Q: The target is a Bro-N domain-containing protein, or one domain of it: MKNELMMFEGKEIEVFEFEGRILFNSKDVANCLDIKNVNENIRLMNKKQVVKLRNSDISNTDIRKLNNAGENFLTESGVYKLIFKSRKEEAERFQDWISDEVLPSIRQTGAYITNNAIPKS

The starting nanobody is: QLQLVESGGGLVQPGGSLRLSCEASGSVSGILGSAWYRQAPGKQRELVAWILSDGSTEYADSVKGRFTISRDNAKNTVYLQMNSLRPEDTAIYYCAALQQTGYRIRMHWGKGTPVTVSS

Predicted starting complex, target first:
Amino acid sequence: MKNELMMFEGKEIEVFEFEGRILFNSKDVANCLDIKNVNENIRLMNKKQVVKLRNSDISNTDIRKLNNAGENFLTESGVYKLIFKSRKEEAERFQDWISDEVLPSIRQTGAYITNNAIPKS
Amino acid sequence: QLQLVESGGGLVQPGGSLRLSCEASGSVSGILGSAWYRQAPGKQRELVAWILSDGSTEYADSVKGRFTISRDNAKNTVYLQMNSLRPEDTAIYYCAALQQTGYRIRMHWGKGTPVTVSS
């Protein structure tokens, strides 16, 4: 599945399915939640919350080329952690957006379609 | 509807302890995590501690080592044990829970319980 640039209140967020999980660009989420120091928050996260991907991890996918040092992506659990850290108003609108736009879109166009007897060939 | 009710707040002297409780009722399935926040007069609401459904916990640096968050799933209750309390811990403490029902993800809030730490 290719990277998707989804829109939250005029801000772009990279979201994609990888190995059965929805991953979010960590800097894009932090920008949407007005979190100034996303790197500090990521250092506190465990492997269930953040995944560092390198180009070798995605060589058999349509995902864009990553930085040589790798890039951090949040799982759904990692996004929940940032939601807890953000101010109430931004977090509520972001929760609604995930609920109404992101999860239904990814489930219909990517990971959710796996229930349709894959592979078909 | 998920409802959250805090209890256990009050007046305590510096160095004292309190245990806050947050009981969930109504539609209690699908809770992804629960948290305690606090808000002092004239200040922004700040995250104090959280506990996710997998049991993982995190704390604000200002309370680490003094506060413990825990959960009793049989009672649908989340606790905040507050030890070695300081005057700067004075605030209204709010319970919150992030719940998923279908695709809907929503934070639910209690009404808050006041904690005052003073001589």

Where do they meet?

A: On a mostly helical patch, where the target's Tyr80 and Phe84 lie beside Lys81 and Lys85, with another stretch running from Gln95 to Arg107. All three CDRs and some framework residues take part. Numbering is sequential along each chain, not by an antibody scheme. Every structure and change in binding here is computed, not measured.

Q: What does the first step, Leu98→Ile in CDR3, do?

A: Predicted binding is weaker. Leucine rests against the target's Tyr80, Phe84 and Gln95. Isoleucine branches nearer the backbone and may fit less well, but the variant has no reliable structure to check. The starting design remains the parent, the best so far.

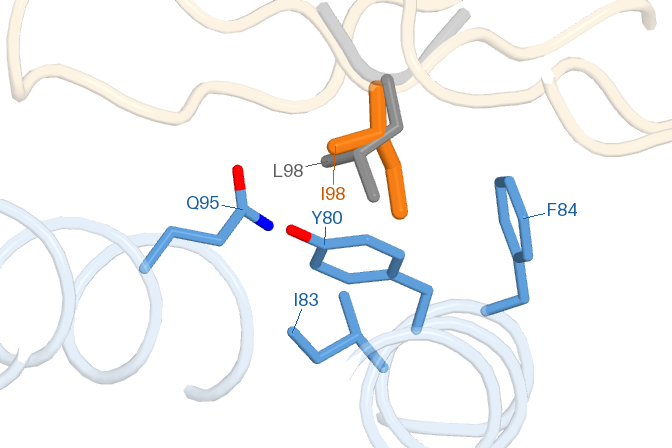
Leu98→Ile near the target's Tyr80, Phe84 and Gln95, with the old side chain gray, the new one orange and target residues blue. These views use one predicted model apiece and draw its polar contacts as dashes; only those that persist from model to model count as bonds in the text.

Q: And Gln100→Arg, in the same loop?

A: It scores level with the parent and is not kept. Glutamine only grazes the target's Tyr80 and Leu103, while arginine forms a salt bridge with its Glu76 and meets its Asn116. The cost of shedding water may offset the charge pairing.

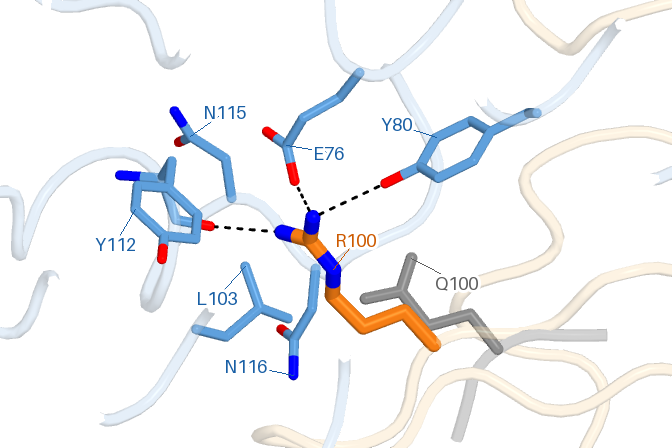
Gln100→Arg with the target's Glu76, Tyr80, Leu103 and Asn116.

Q: What about Tyr103→Arg, further along CDR3?

A: Predicted binding is about the same, so tyrosine stays. Arginine loses the ring's contacts with the target's Leu103 and Arg107, but still touches Pro104 and keeps the backbone hydrogen bond to Ser99. The ring therefore seems dispensable.

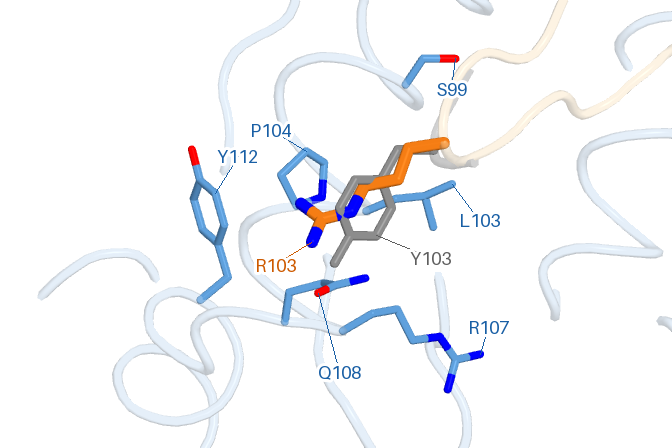
Tyr103→Arg beside the target's Ser99, Leu103, Pro104 and Arg107.

Q: Does Thr101→Ser in CDR3 change anything?

A: It makes little difference in silico and is dropped. Neither side chain has a lasting contact with the target. The binder's Trp109 loses touch with the target's Lys88, at no apparent cost.

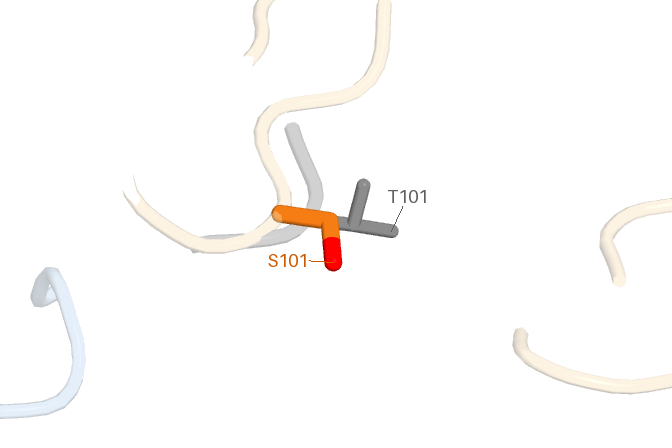
Thr101→Ser, with no target residue near enough to draw.

Q: How does Trp50→Leu fare in CDR2?

A: It is predicted to strengthen binding greatly and becomes the parent. Tryptophan lies against the target's Lys81 and Lys85, whereas leucine meets its Phe84. The binder's Glu58 gains packing against Lys85, while framework Leu47 leaves Phe84. The smaller side chain plausibly suits the phenyl ring and gives Glu58 room to approach the lysines.

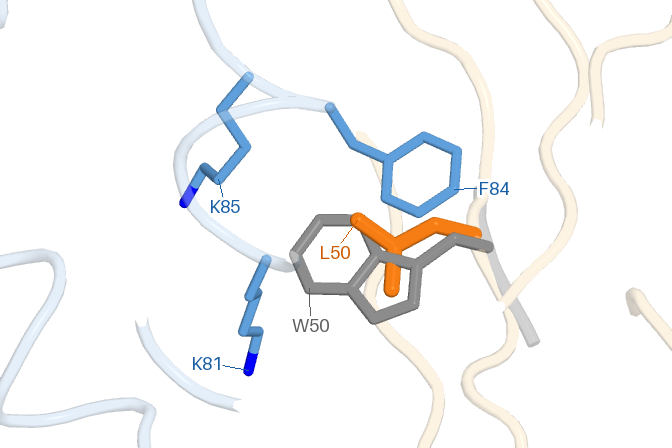
Trp50→Leu among the target's Lys81, Phe84 and Lys85.

Q: What of Leu52→Trp in CDR2 together with Tyr103→Ala in CDR3?

A: The pair scores far below the parent and is discarded. Leu52 contacts the target's Lys81 and Phe84, and Tyr103 covers its Leu103, Pro104 and Arg107. Tryptophan may crowd the first patch and alanine may leave the second bare, but the variant cannot be placed with confidence, and neither replacement can be blamed alone.

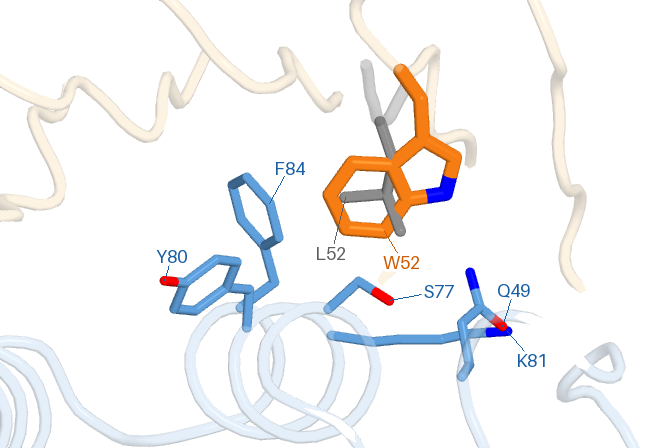
Leu52→Trp near the target's Tyr80, Lys81 and Phe84.

Q: And Ser56→Leu in CDR2 with Tyr103→Phe?

A: Together they are predicted to impair binding, so neither is kept. Leucine cannot make serine's hydrogen bond to the target's Gln49 and only brushes that area. Phenylalanine retains the ring contacts, but the backbone bond to the target's Ser99 goes, as does packing between binder Glu58 and target Lys81. Any of these losses could contribute.

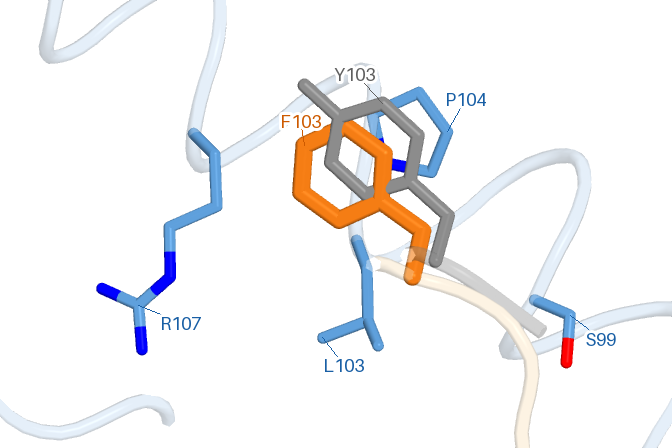
Tyr103→Phe with the target's Ser99, Leu103, Pro104 and Arg107.

Q: What happens with Ala96→Arg, at the base of CDR3?

A: It underperforms in silico, and the parent stands. Alanine makes no persistent contact, while arginine reaches the target's Phe84. However, the binder's Leu50 loses that ring, and its Leu98 and Met107 lose contacts with the target's Gln95. The long side chain seems to disturb its neighbours, which a new salt bridge from binder Arg104 to target Asp100 does not make up for.

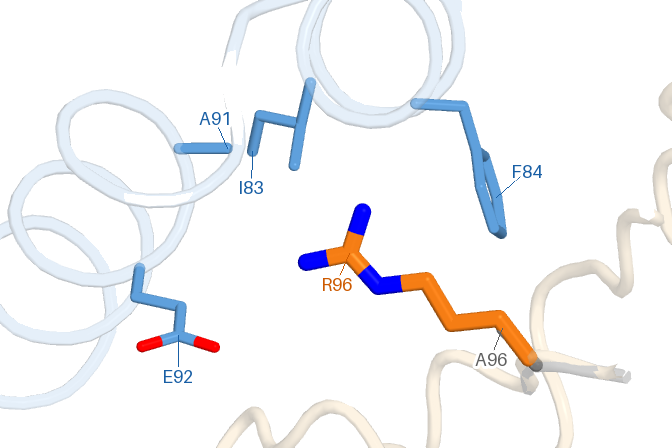
Ala96→Arg near the target's Ile83, Phe84 and Glu92.

Q: How about Asp54→Asn in CDR2 with Ile105→Val in CDR3?

A: Predicted binding is weaker, and both are set aside. Position 54 trades contact with the target's Lys48 for a hydrogen bond to its Ser77. The shorter valine keeps the backbone bond to the target's Ser99 but loses isoleucine's packing against Tyr80 and Leu103. The whole binder also shifts, further blurring which replacement is responsible.

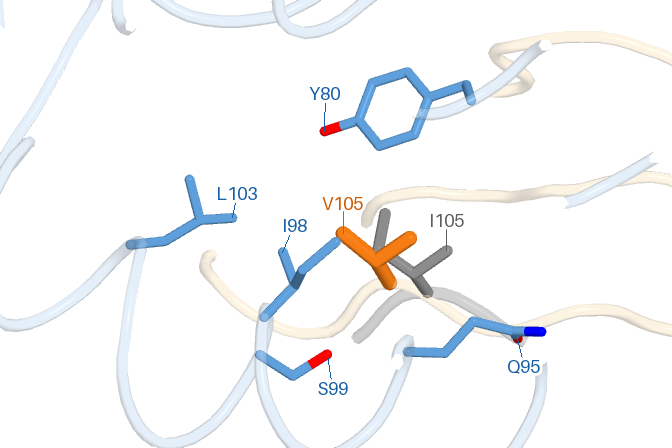
Ile105→Val facing the target's Tyr80, Ser99 and Leu103.

Q: What if Leu52→Met is combined with Gln100→Arg?

A: This design outperforms the parent in silico, and both replacements carry forward. Flexible methionine keeps leucine's contacts with the target's Lys81 and Phe84 and adds Tyr80. Arginine again pairs with the target's Glu76, though close to the like charge of its Arg107. Gln100→Arg alone is neutral on the earlier parent, which hints at methionine, but no step tests that replacement separately.

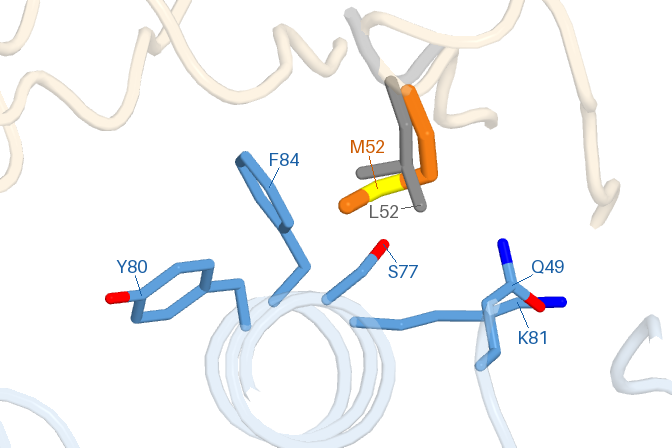
Leu52→Met against the target's Tyr80, Lys81 and Phe84.

Q: What does Glu58→Ile do in CDR2?

A: It is predicted to weaken binding sharply, so glutamate stays. Glu58 forms salt bridges with the target's Lys81 and Lys85 and also touches its Leu44. Isoleucine keeps only packing against Lys81, and the binder's Leu50 and Met52 lose contact with the target's Lys81 and Tyr80, respectively. Depriving the lysines of their counter-charge is the likely cost.

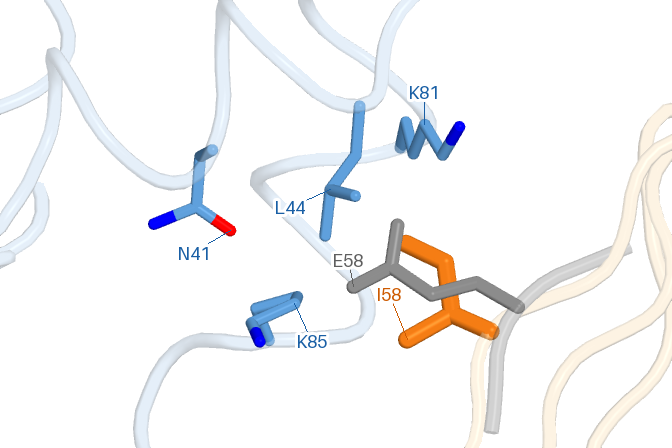
Glu58→Ile beside the target's Leu44, Lys81 and Lys85.

Q: And Ser56→Asn, nearby?

A: Predicted binding is essentially unchanged, and serine remains. Asparagine preserves the hydrogen bond to the target's Gln49 and adds one to its Lys81. Such a bond competes with water, which may be why it brings no clear gain.

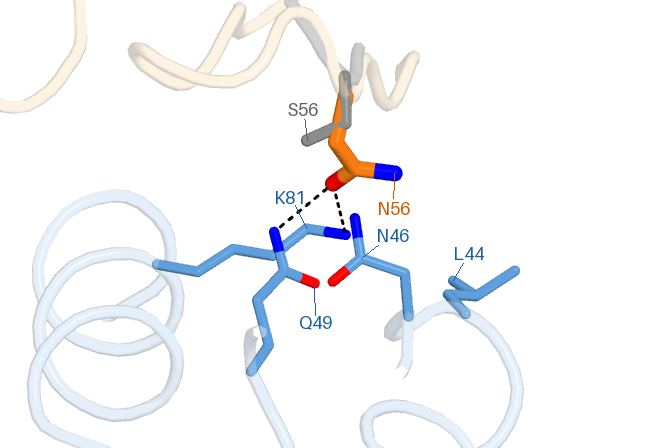
Ser56→Asn with the target's Gln49 and Lys81.

Q: What comes of Leu50→Trp along with Met107→Leu in CDR3?

A: The combination underperforms by a wide margin in silico and is dropped. Leu107 reproduces methionine's contacts with the target's Phe84 and Gln95. Tryptophan, though, loses Phe84, and the binder's Glu58 no longer nestles against the target's Lys81 and Lys85. This roughly reverses the earlier step at position 50, making tryptophan the likelier cause without clearing Leu107.

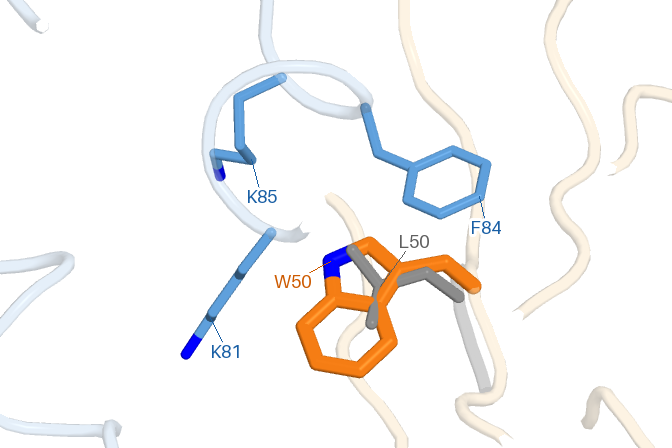
Leu50→Trp among the target's Lys81, Phe84 and Lys85.

Q: How do Arg104→Ser and Ile105→Tyr do together in CDR3?

A: Predicted binding is much weaker, so the parent stays. Either residue at 104 only skims the target's Ser99. Tyrosine keeps isoleucine's contacts, reaches the target's Ile98 and hydrogen-bonds to its Glu76 and Tyr80, while binder Tyr103 slips off target Pro104. These contacts do not explain so large a drop.

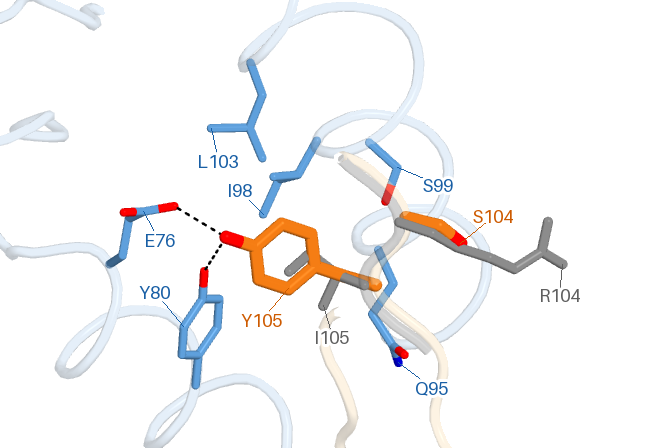
Ile105→Tyr and Arg104→Ser with the target's Glu76, Tyr80, Ile98 and Ser99.

Q: And Met107→Trp by itself?

A: It scores below the parent and is not kept. Tryptophan still meets the target's Phe84 and adds Ile83 and Glu92, but the backbone hydrogen bond to Gln95 disappears. The binder's Tyr37 also loses its packing on Phe84, suggesting that the bulky ring gains surface by displacing better contacts.

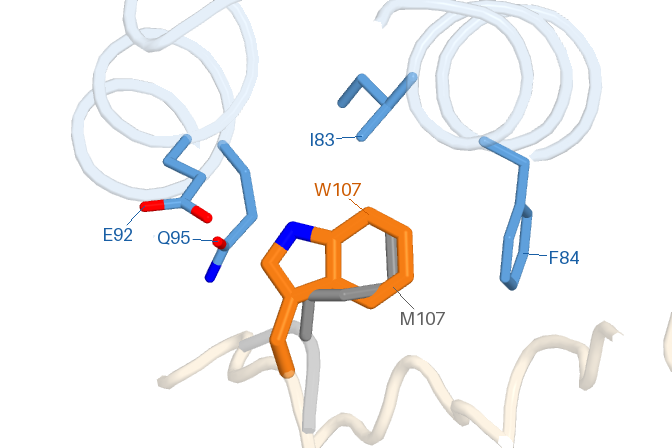
Met107→Trp near the target's Ile83, Phe84, Glu92 and Gln95.

Q: What about Leu32→Phe in CDR1?

A: The two designs perform alike in silico, so leucine stays. Either side chain leans on the target's Tyr80. Elsewhere, contact with the target's Gln95 passes from the binder's Leu98 to its Ile105, and binder Asp54 gains a hydrogen bond to target Gln49, with no evident net benefit.

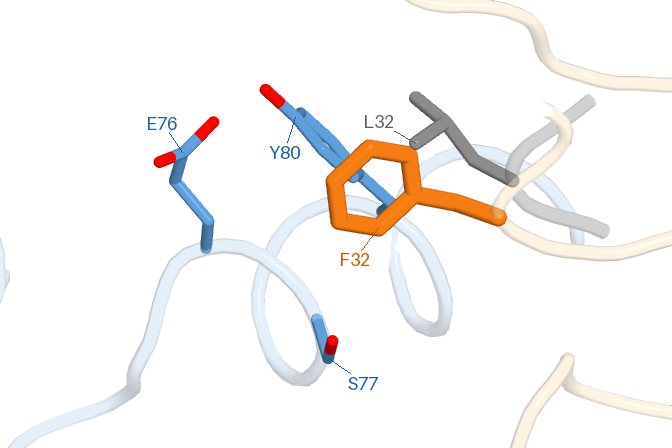
Leu32→Phe beside the target's Glu76, Ser77 and Tyr80.

Q: And Tyr103→His in CDR3?

A: It scores on a par with the parent, which is retained. Histidine's smaller ring covers the same target residues, Leu103, Pro104 and Arg107, so it appears to do the same job.

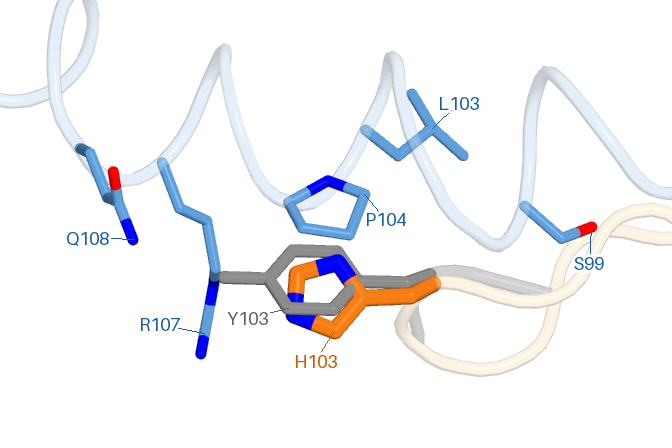
Tyr103→His against the target's Leu103, Pro104 and Arg107.

Q: Which design is best overall?

A: The one carrying Trp50→Leu, Leu52→Met and Gln100→Arg: QLQLVESGGGLVQPGGSLRLSCEASGSVSGILGSAWYRQAPGKQRELVALIMSDGSTEYADSVKGRFTISRDNAKNTVYLQMNSLRPEDTAIYYCAALQRTGYRIRMHWGKGTPVTVSS

Its predicted binding is far stronger than the starting design's, and its interface is modelled with confidence.

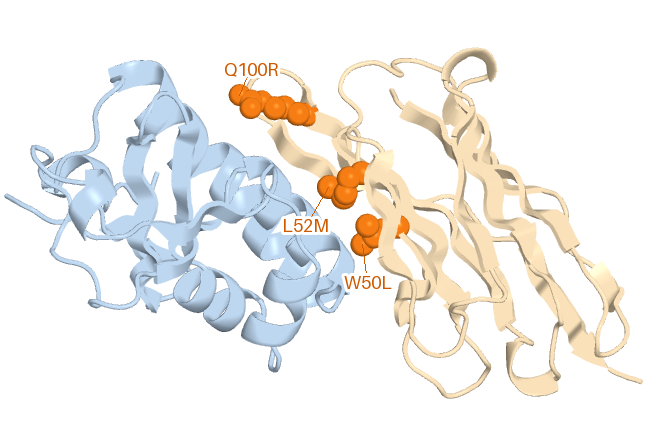
The final complex, with the target pale blue, the binder pale orange and the side chains of Leu50, Met52 and Arg100 as orange spheres.

Q: So what does this target want from a binder?

A: The predictions favor medium-sized hydrophobic side chains around the target's Tyr80 and Phe84: the binder's Leu50, Met52, Leu98, Ile105 and Met107, alongside framework Tyr37. They also favor glutamate at 58, facing the target's Lys81 and Lys85, and CDR3 backbone hydrogen bonds to its Gln95 and Ser99. A small polar residue suits binder position 56, and arginine at 100 can pair with the target's Glu76, though alone it shows no gain. Binder position 32 accepts leucine or phenylalanine, and 103 accepts tyrosine, histidine or arginine.

They disfavor losing the charge at 58, isoleucine at 98, and bulky side chains at 50, 96 and 107. Large aromatics at 52 and 105 are suspect too, though seen only in paired replacements. Extra contacts are no guarantee of stronger predicted binding, especially when they cost neighbouring residues theirs.